Q: A phenylalanine on one of the target's strands, with a proline and a helix nearby, marks this site on subtilisin inhibitor 1 from Triticeae.

The target sequence is: MSTAKTSWPEVVGWPAAQAVTQVGTDRPDVAIEVLPSGTNVTPGFSNKRVRVFFDGTGSVEATPTVG

The starting minibinder, 87 residues long, is: QKKFSKKFLRRFFSKFSKREADALLIFIESSVDFLKAAKDKKKRRRLAKLFMKTLIDLAKRSGLKDKKELRKYRRVFKDIYEEVLKQ

A model of the two together, with the target as the first chain:
Amino acid sequence: MSTAKTSWPEVVGWPAAQAVTQVGTDRPDVAIEVLPSGTNVTPGFSNKRVRVFFDGTGSVEATPTVG
Amino acid sequence: QKKFSKKFLRRFFSKFSKREADALLIFIESSVDFLKAAKDKKKRRRLAKLFMKTLIDLAKRSGLKDKKELRKYRRVFKDIYEEVLKQ
Repeated sequence: MSTAKTSWPEVVGWPAAQAVTQVGTDRPDVAIEVLPSGTNVTPGFSNKRVRVFFDGTGSVEATPTVG
Repeated sequence: QKKFSKKFLRRFFSKFSKREADALLIFIESSVDFLKAAKDKKKRRRLAKLFMKTLIDLAKRSGLKDKKELRKYRRVFKDIYEEVLKQ
């Protein structure tokens, strides 16, 4: 499955579960990692991973991207 | 006592740091609310599976690596979503 979508700017500010739903619908081939704001992550790139960071209100705080 | 009350879940997550436990609880609340709003029975079931996997991955990243513990948490998360799906 080749896909063009690698960035979800539209989900910033959404509830985390809604963003996860959108990413999973658009890219069923990626692993979605949901992380609280400020989580230190392992360096590196993966074309099959999307990290979704959320703040203390449960809102997505930054654009999720493949990587 | 409610089986899946916020108070019960905070106690259940007591081995995580406060920040990690908060993250788990925030996502559970967000996903339960979203699942309740979805009306398509097949979509709700698909979403529950996605949210289950997401919660397990979050727990693993928070340091939960023991297979026996992971099965315990998976069972609790499954019970939460199955209760919502009945409604």

How do the two meet?

A: The structures and binding effects here are all computed, not measured, and may be mistaken. From the binder's second helix, Ala23 and Ile26 meet that phenylalanine, target Phe54, while Phe27, Ser30 and Phe34 face the target's helix. The binder's third helix runs across that helix too, and on to the target strand carrying Glu33, Val34 and Leu35. Each round is compared with the baseline, meaning the best design so far.

Q: Does the Leu50Val variant lose affinity for the target?

A: Yes, affinity is predicted to be lost. Leu50, in the binder's third helix, rests against target Val20. The variant has no reliable modelled placement, so one can only infer that the shorter valine misses that contact or suits the helix less.

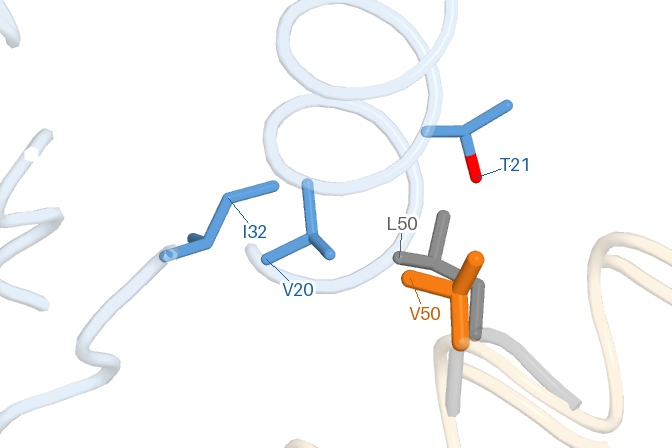
Leu50Val, with the old side chain in gray, the new one in orange, and target Val20, Thr21 and Ile32 in blue. Dashes in these pictures mark polar contacts in a single prediction; the text counts only contacts that most of the models share.

Q: Does Leu58Asp lose or gain affinity relative to the baseline?

A: It loses predicted affinity. Binder Leu58, in the third helix, only grazes target Val34 and Pro36, and how the variant sits is uncertain. A charge beside those nonpolar residues is probably costly.

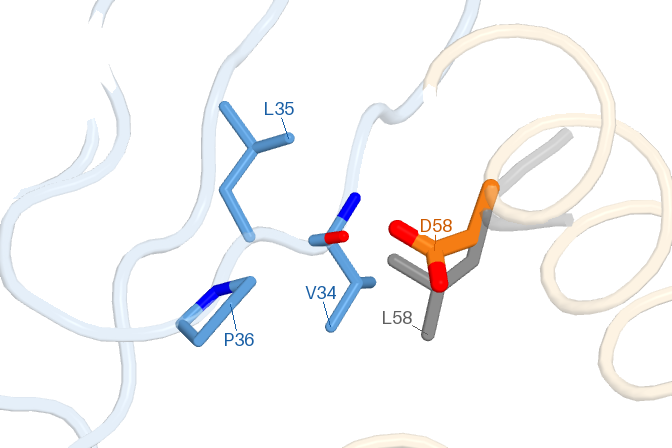
Leu58Asp laid onto the earlier design's pose, near target Val34, Leu35 and Pro36.

Q: With Arg61Tyr, would you call the result a stronger or weaker binder?

A: Weaker, by prediction. Arg61, in the binder's third helix, forms a salt bridge with target Glu33 and leans on Leu35. Tyrosine cannot supply that charge pairing, which may matter, though the variant's own contacts are unresolved.

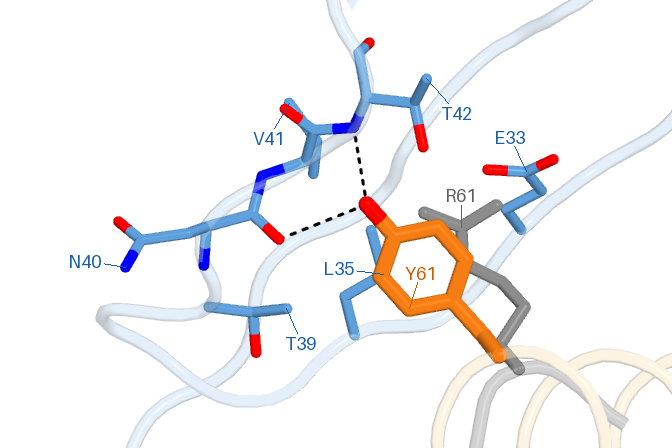
Arg61Tyr with target residues including Glu33, Leu35 and Val41.

Q: Does Phe51Asn improve this binder's affinity?

A: No, computed affinity drops. From the third helix, the ring of binder Phe51 covers target Ala17 and Val20. No dependable arrangement emerges for the variant, but a small polar amide seems a poor cover for that nonpolar patch.

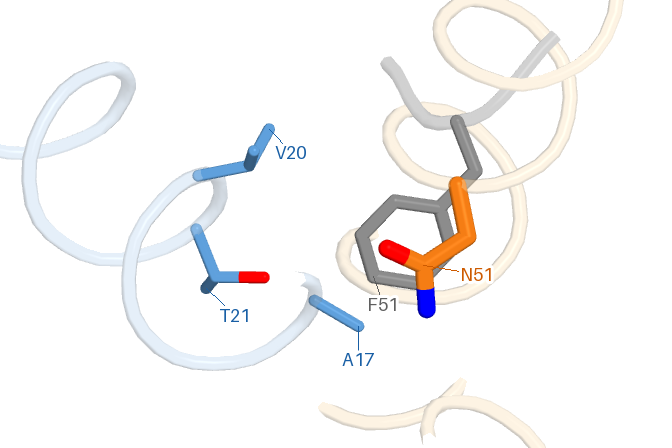
Phe51Asn beside target Ala17, Val20 and Thr21.

Q: Is affinity lost with Ile26Ala?

A: Yes, a loss is predicted. Binder Ile26, in the second helix, lies against target Phe54 and Gly56. Alanine presumably reaches too little of that surface, although the variant cannot be positioned with confidence.

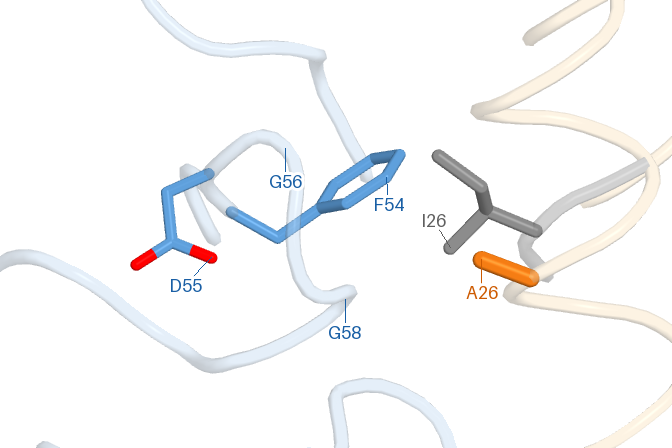
Ile26Ala beside target Phe54, Asp55, Gly56 and Gly58.

Q: Is Ser31Asn a gain or a loss against the baseline?

A: A loss of modelled affinity. Ser31, in the binder's second helix, merely brushes target Ala17, and the variant's placement is unclear. The contacts do not explain this result.

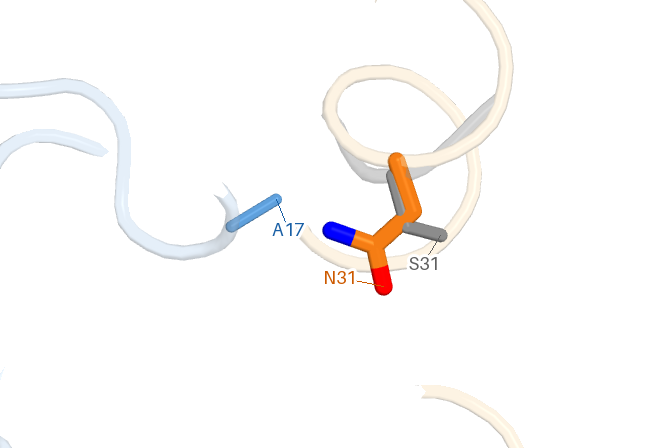
Ser31Asn laid onto the earlier design's pose, near target Ala17.

Q: Would Phe27Tyr + Phe51Val make a stronger or weaker binder?

A: A weaker one is expected. Binder Phe27, in the second helix, contacts target Ala16, Ala17, Val20 and Val34, sharing part of that patch with binder Phe51. Adding a hydroxyl or removing a ring could each hurt, but the substitutions come together and yield no trustworthy complex.

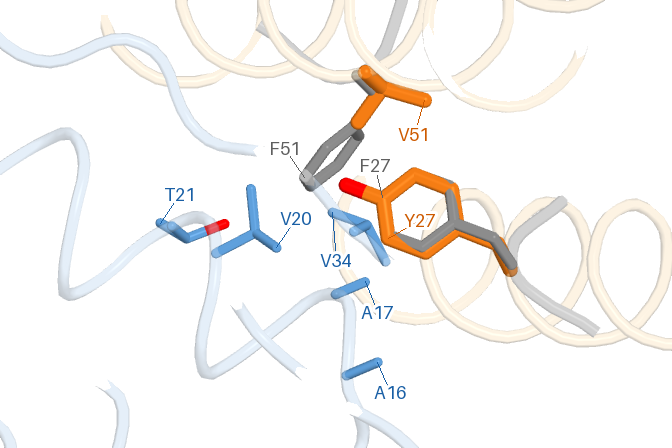
Phe27Tyr + Phe51Val with target Ala16, Ala17, Val20, Thr21 and Val34.

Q: Does Ala23Gly improve affinity?

A: No, predicted affinity falls. The methyl group of binder Ala23, in the second helix, nestles against target Pro36 and Phe54. Glycine removes it and tends to loosen helices; either could contribute, since the variant's binding geometry is unsettled. The starting design remains the baseline.

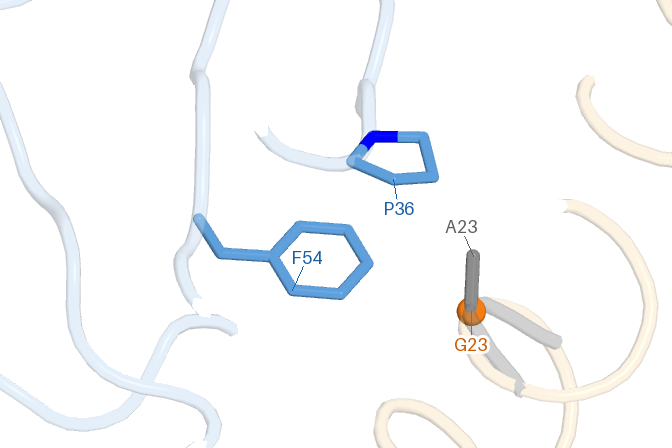
Ala23Gly beside target Pro36 and Phe54.

Q: Does the Ser30Gln variant lose affinity?

A: No, it makes a large predicted gain and becomes the baseline. Binder Ser30, in the second helix, hydrogen-bonds to the backbone of target Ala17. Glutamine keeps that bond, adds others to the backbones of Ala16 and Gly58, and lies against Pro15, while binder Ile26 loses touch with target Gly56. The longer side chain probably helps by spanning the space between the target's helix and the neighbouring loop.

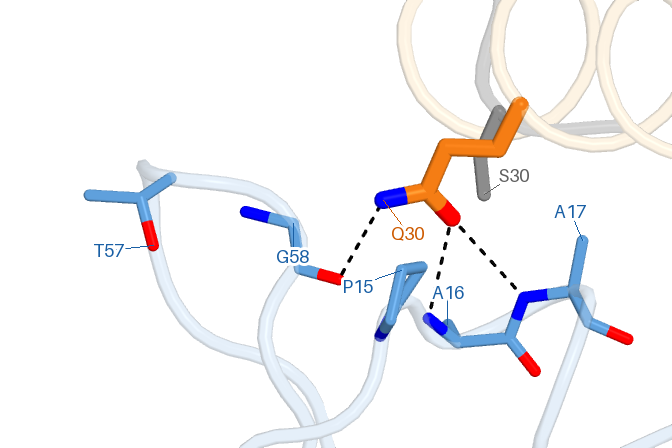
Ser30Gln among target Pro15, Ala16, Ala17, Thr57 and Gly58.

Q: Does Leu47Lys gain or lose affinity against that baseline?

A: It loses affinity in the predictions. Either side chain reaches target Thr21 from the binder's third helix, so the contacts offer no clear explanation. A nonpolar residue may simply suit this spot better than a charged one.

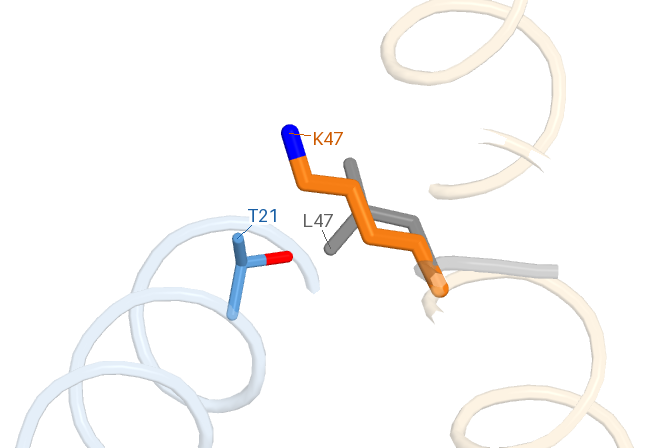
Leu47Lys beside target Thr21.

Q: Is the binder stronger or weaker with Ile26Gly + Phe34Ala?

A: Weaker, as modelled. In the binder's second helix, position 26 gives up target Phe54, and position 34 trades firm contact with target Gln18 and Thr21 for a faint touch on Ala17 and Thr21. Binder Arg19, Ala23 and Phe27 also lose contacts, while Leu50 and Leu58 pick up target Ile32 and Phe54, respectively. Removing so much bulk appears to shift the interface.

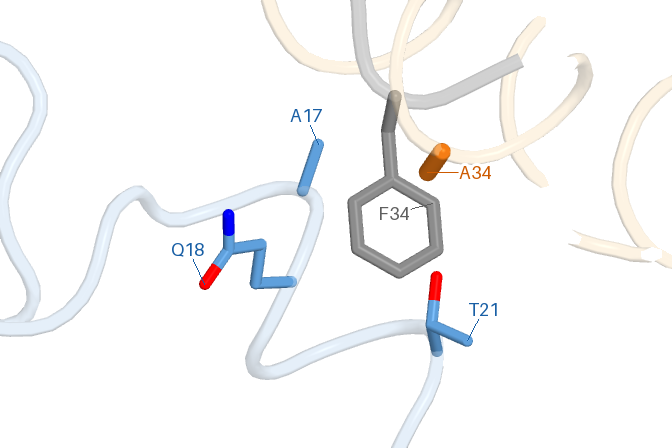
Phe34Ala beside target Ala17, Gln18 and Thr21.

Q: Does Asp57Arg improve affinity for the target?

A: Yes, predicted affinity improves greatly, and Arg57 joins Gln30 in the baseline. Binder Asp57, in the third helix, sits at the fringe of target Glu33, a like charge. Arginine instead lies on target Ala31 and hydrogen-bonds to the backbone of Ile32. Both the reach and relief of repulsion plausibly help. Binder Arg61 gains target Val41 but drops its salt bridge to Glu33, so that bridge looks dispensable here.

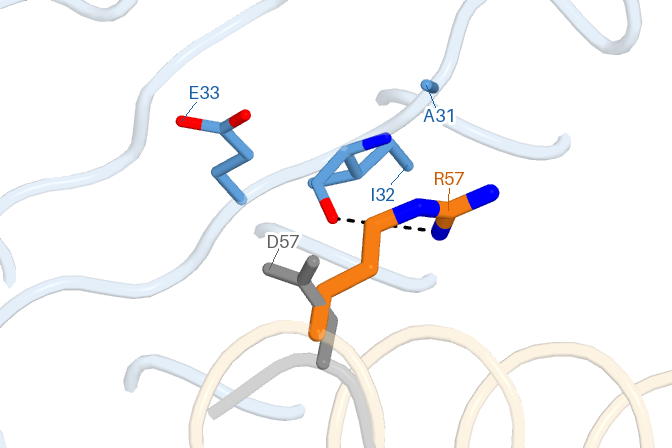
Asp57Arg beside target Ala31, Ile32 and Glu33.

Q: Does Phe34Asp + Phe51Ile cost affinity?

A: Yes, the computed loss is large. Binder Asp34 only skims the target helix where phenylalanine covers Gln18 and Thr21, and Ile51 keeps no stable hold on target Ala17 or Val20. Binder Leu50 gains target Gly24, while Leu58 leaves target Val34. Stripping both rings from this surface is the likely cause, though their shares cannot be separated.

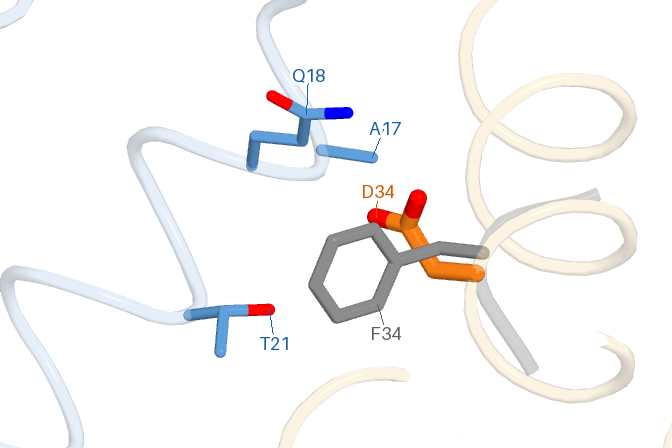
Phe34Asp beside target Ala17, Gln18 and Thr21.

Q: Relative to the baseline, does Phe51Trp + Arg57His lose or gain?

A: It is predicted to lose affinity. Binder Trp51 stays on target Val20 and adds hydrogen bonds to Thr21 and the Ala17 backbone. Binder His57, however, scarcely reaches target Ile32, giving up arginine's backbone bond and its contact with Ala31, and binder Arg61 parts from target Val41. Those losses may outweigh the new bonds, but tryptophan's own effect is unknown.

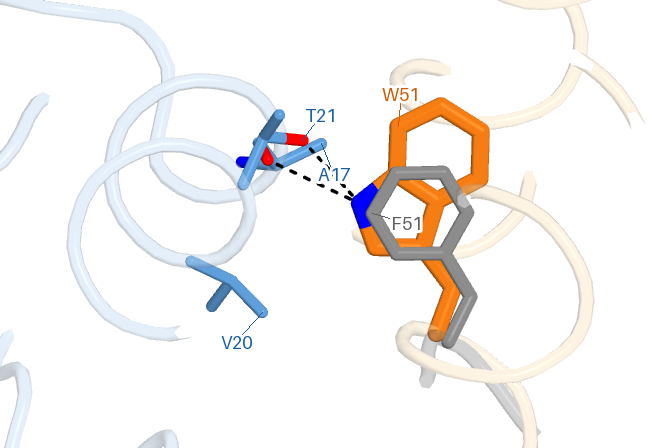
Phe51Trp beside target Ala17, Val20 and Thr21.

Q: Would you call the Ala23Lys variant stronger or weaker?

A: Far weaker, according to the prediction. Lysine still meets target Pro36 and Phe54, but binder Arg19 loses its hydrogen bond to the target's Ser37 backbone, and binder Ile26 and Leu58 come away from target Phe54 and Val34. This suggests that a long, charged side chain wedges the surfaces apart.

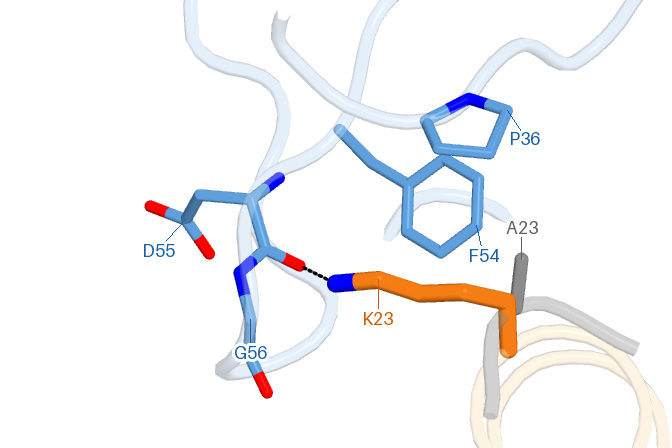
Ala23Lys with target Pro36, Phe54, Asp55 and Gly56.

Q: Does Gln30Met improve affinity?

A: No, modelled affinity is about steady, and Gln30 stays. Methionine contacts the same target residues, Pro15, Ala16, Ala17 and Gly58, without the hydrogen bonds, and binder Ile26 regains target Gly56. Filling this space with nonpolar contact apparently serves about as well as bonding across it.

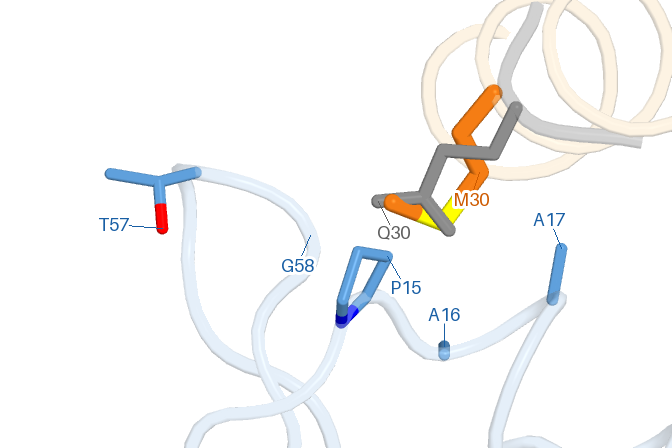
Gln30Met among target Pro15, Ala16, Ala17, Thr57 and Gly58.

Q: Does the Glu20Trp + Ile26Leu variant lose affinity?

A: No, it gains predicted affinity, and both substitutions enter the baseline. In the binder's second helix, Glu20 has no lasting target contact, whereas tryptophan lies on target Pro36 and Thr39. Binder Leu26 keeps target Phe54 and extends to Thr57 and Gly58. Broader coverage probably explains the gain, but neither substitution can be credited alone.

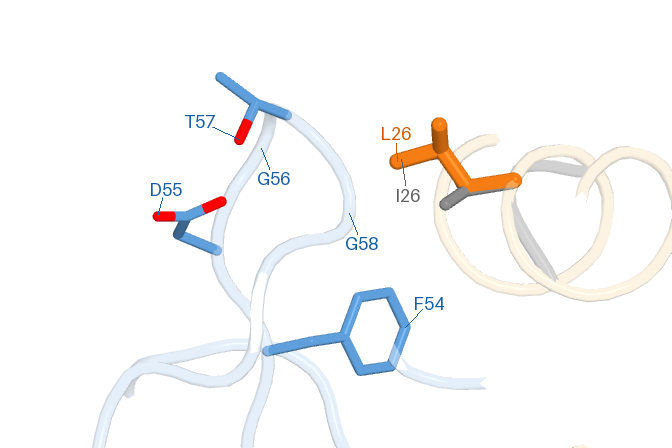
Ile26Leu with target residues including Phe54, Thr57 and Gly58.

Q: Does Lys43Arg lose or gain affinity against the baseline?

A: Neither, as far as the prediction shows, so Lys43 stays. This lysine in the binder's third helix makes no consistent target contact, and arginine only just reaches target Thr21, seemingly too lightly to matter.

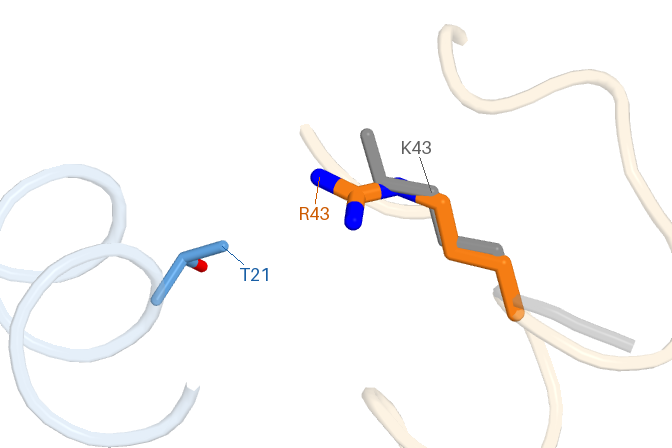
Lys43Arg near target Thr21.

Q: Which design comes out best overall?

A: The one carrying Glu20Trp + Ile26Leu + Ser30Gln + Asp57Arg. It is predicted to bind far better than the start, and its interface is modelled with confidence.

Its sequence is: QKKFSKKFLRRFFSKFSKRWADALLLFIEQSVDFLKAAKDKKKRRRLAKLFMKTLIRLAKRSGLKDKKELRKYRRVFKDIYEEVLKQ

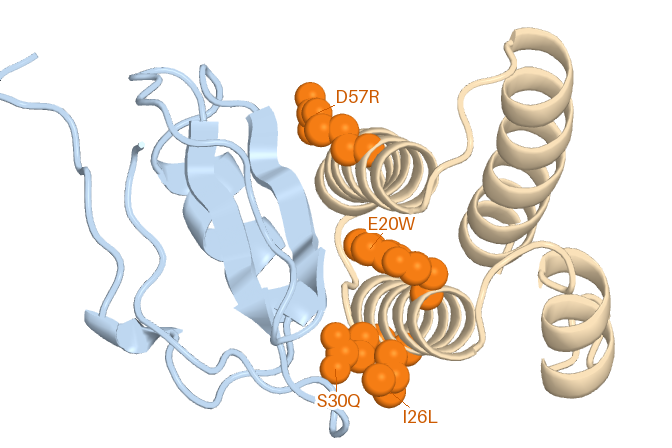
The whole final complex, with the target in pale blue, the binder in pale orange and the side chains that differ from the start as orange spheres.

Q: What does this target want from a binder?

A: The predictions favor large nonpolar side chains over the target's helix, around Ala17, Val20 and Thr21. Binder Phe27, Phe34, Leu47, Leu50 and Phe51 supply them, although the evidence for positions 27 and 34 comes only from paired substitutions. Beside target Pro36 and Phe54, they favor alanine at binder position 23, with glycine apparently too small and lysine too large, and a bulky aliphatic residue at 26, best seen as leucine together with tryptophan at 20.

They also favor reach: glutamine or methionine at binder position 30 to span helix and loop, and arginine at 57 to meet the target strand's backbone. Arginine fares better than tyrosine at binder position 61, and binder Arg19, never varied, hydrogen-bonds to the target loop at Ser37 and Thr39.

The changes to avoid, on these predictions, are shrinking the nonpolar side chains, putting charge at binder positions 47 or 58 or a small polar group at 51, swapping Ser31 for asparagine, and crowding the close approach at position 23.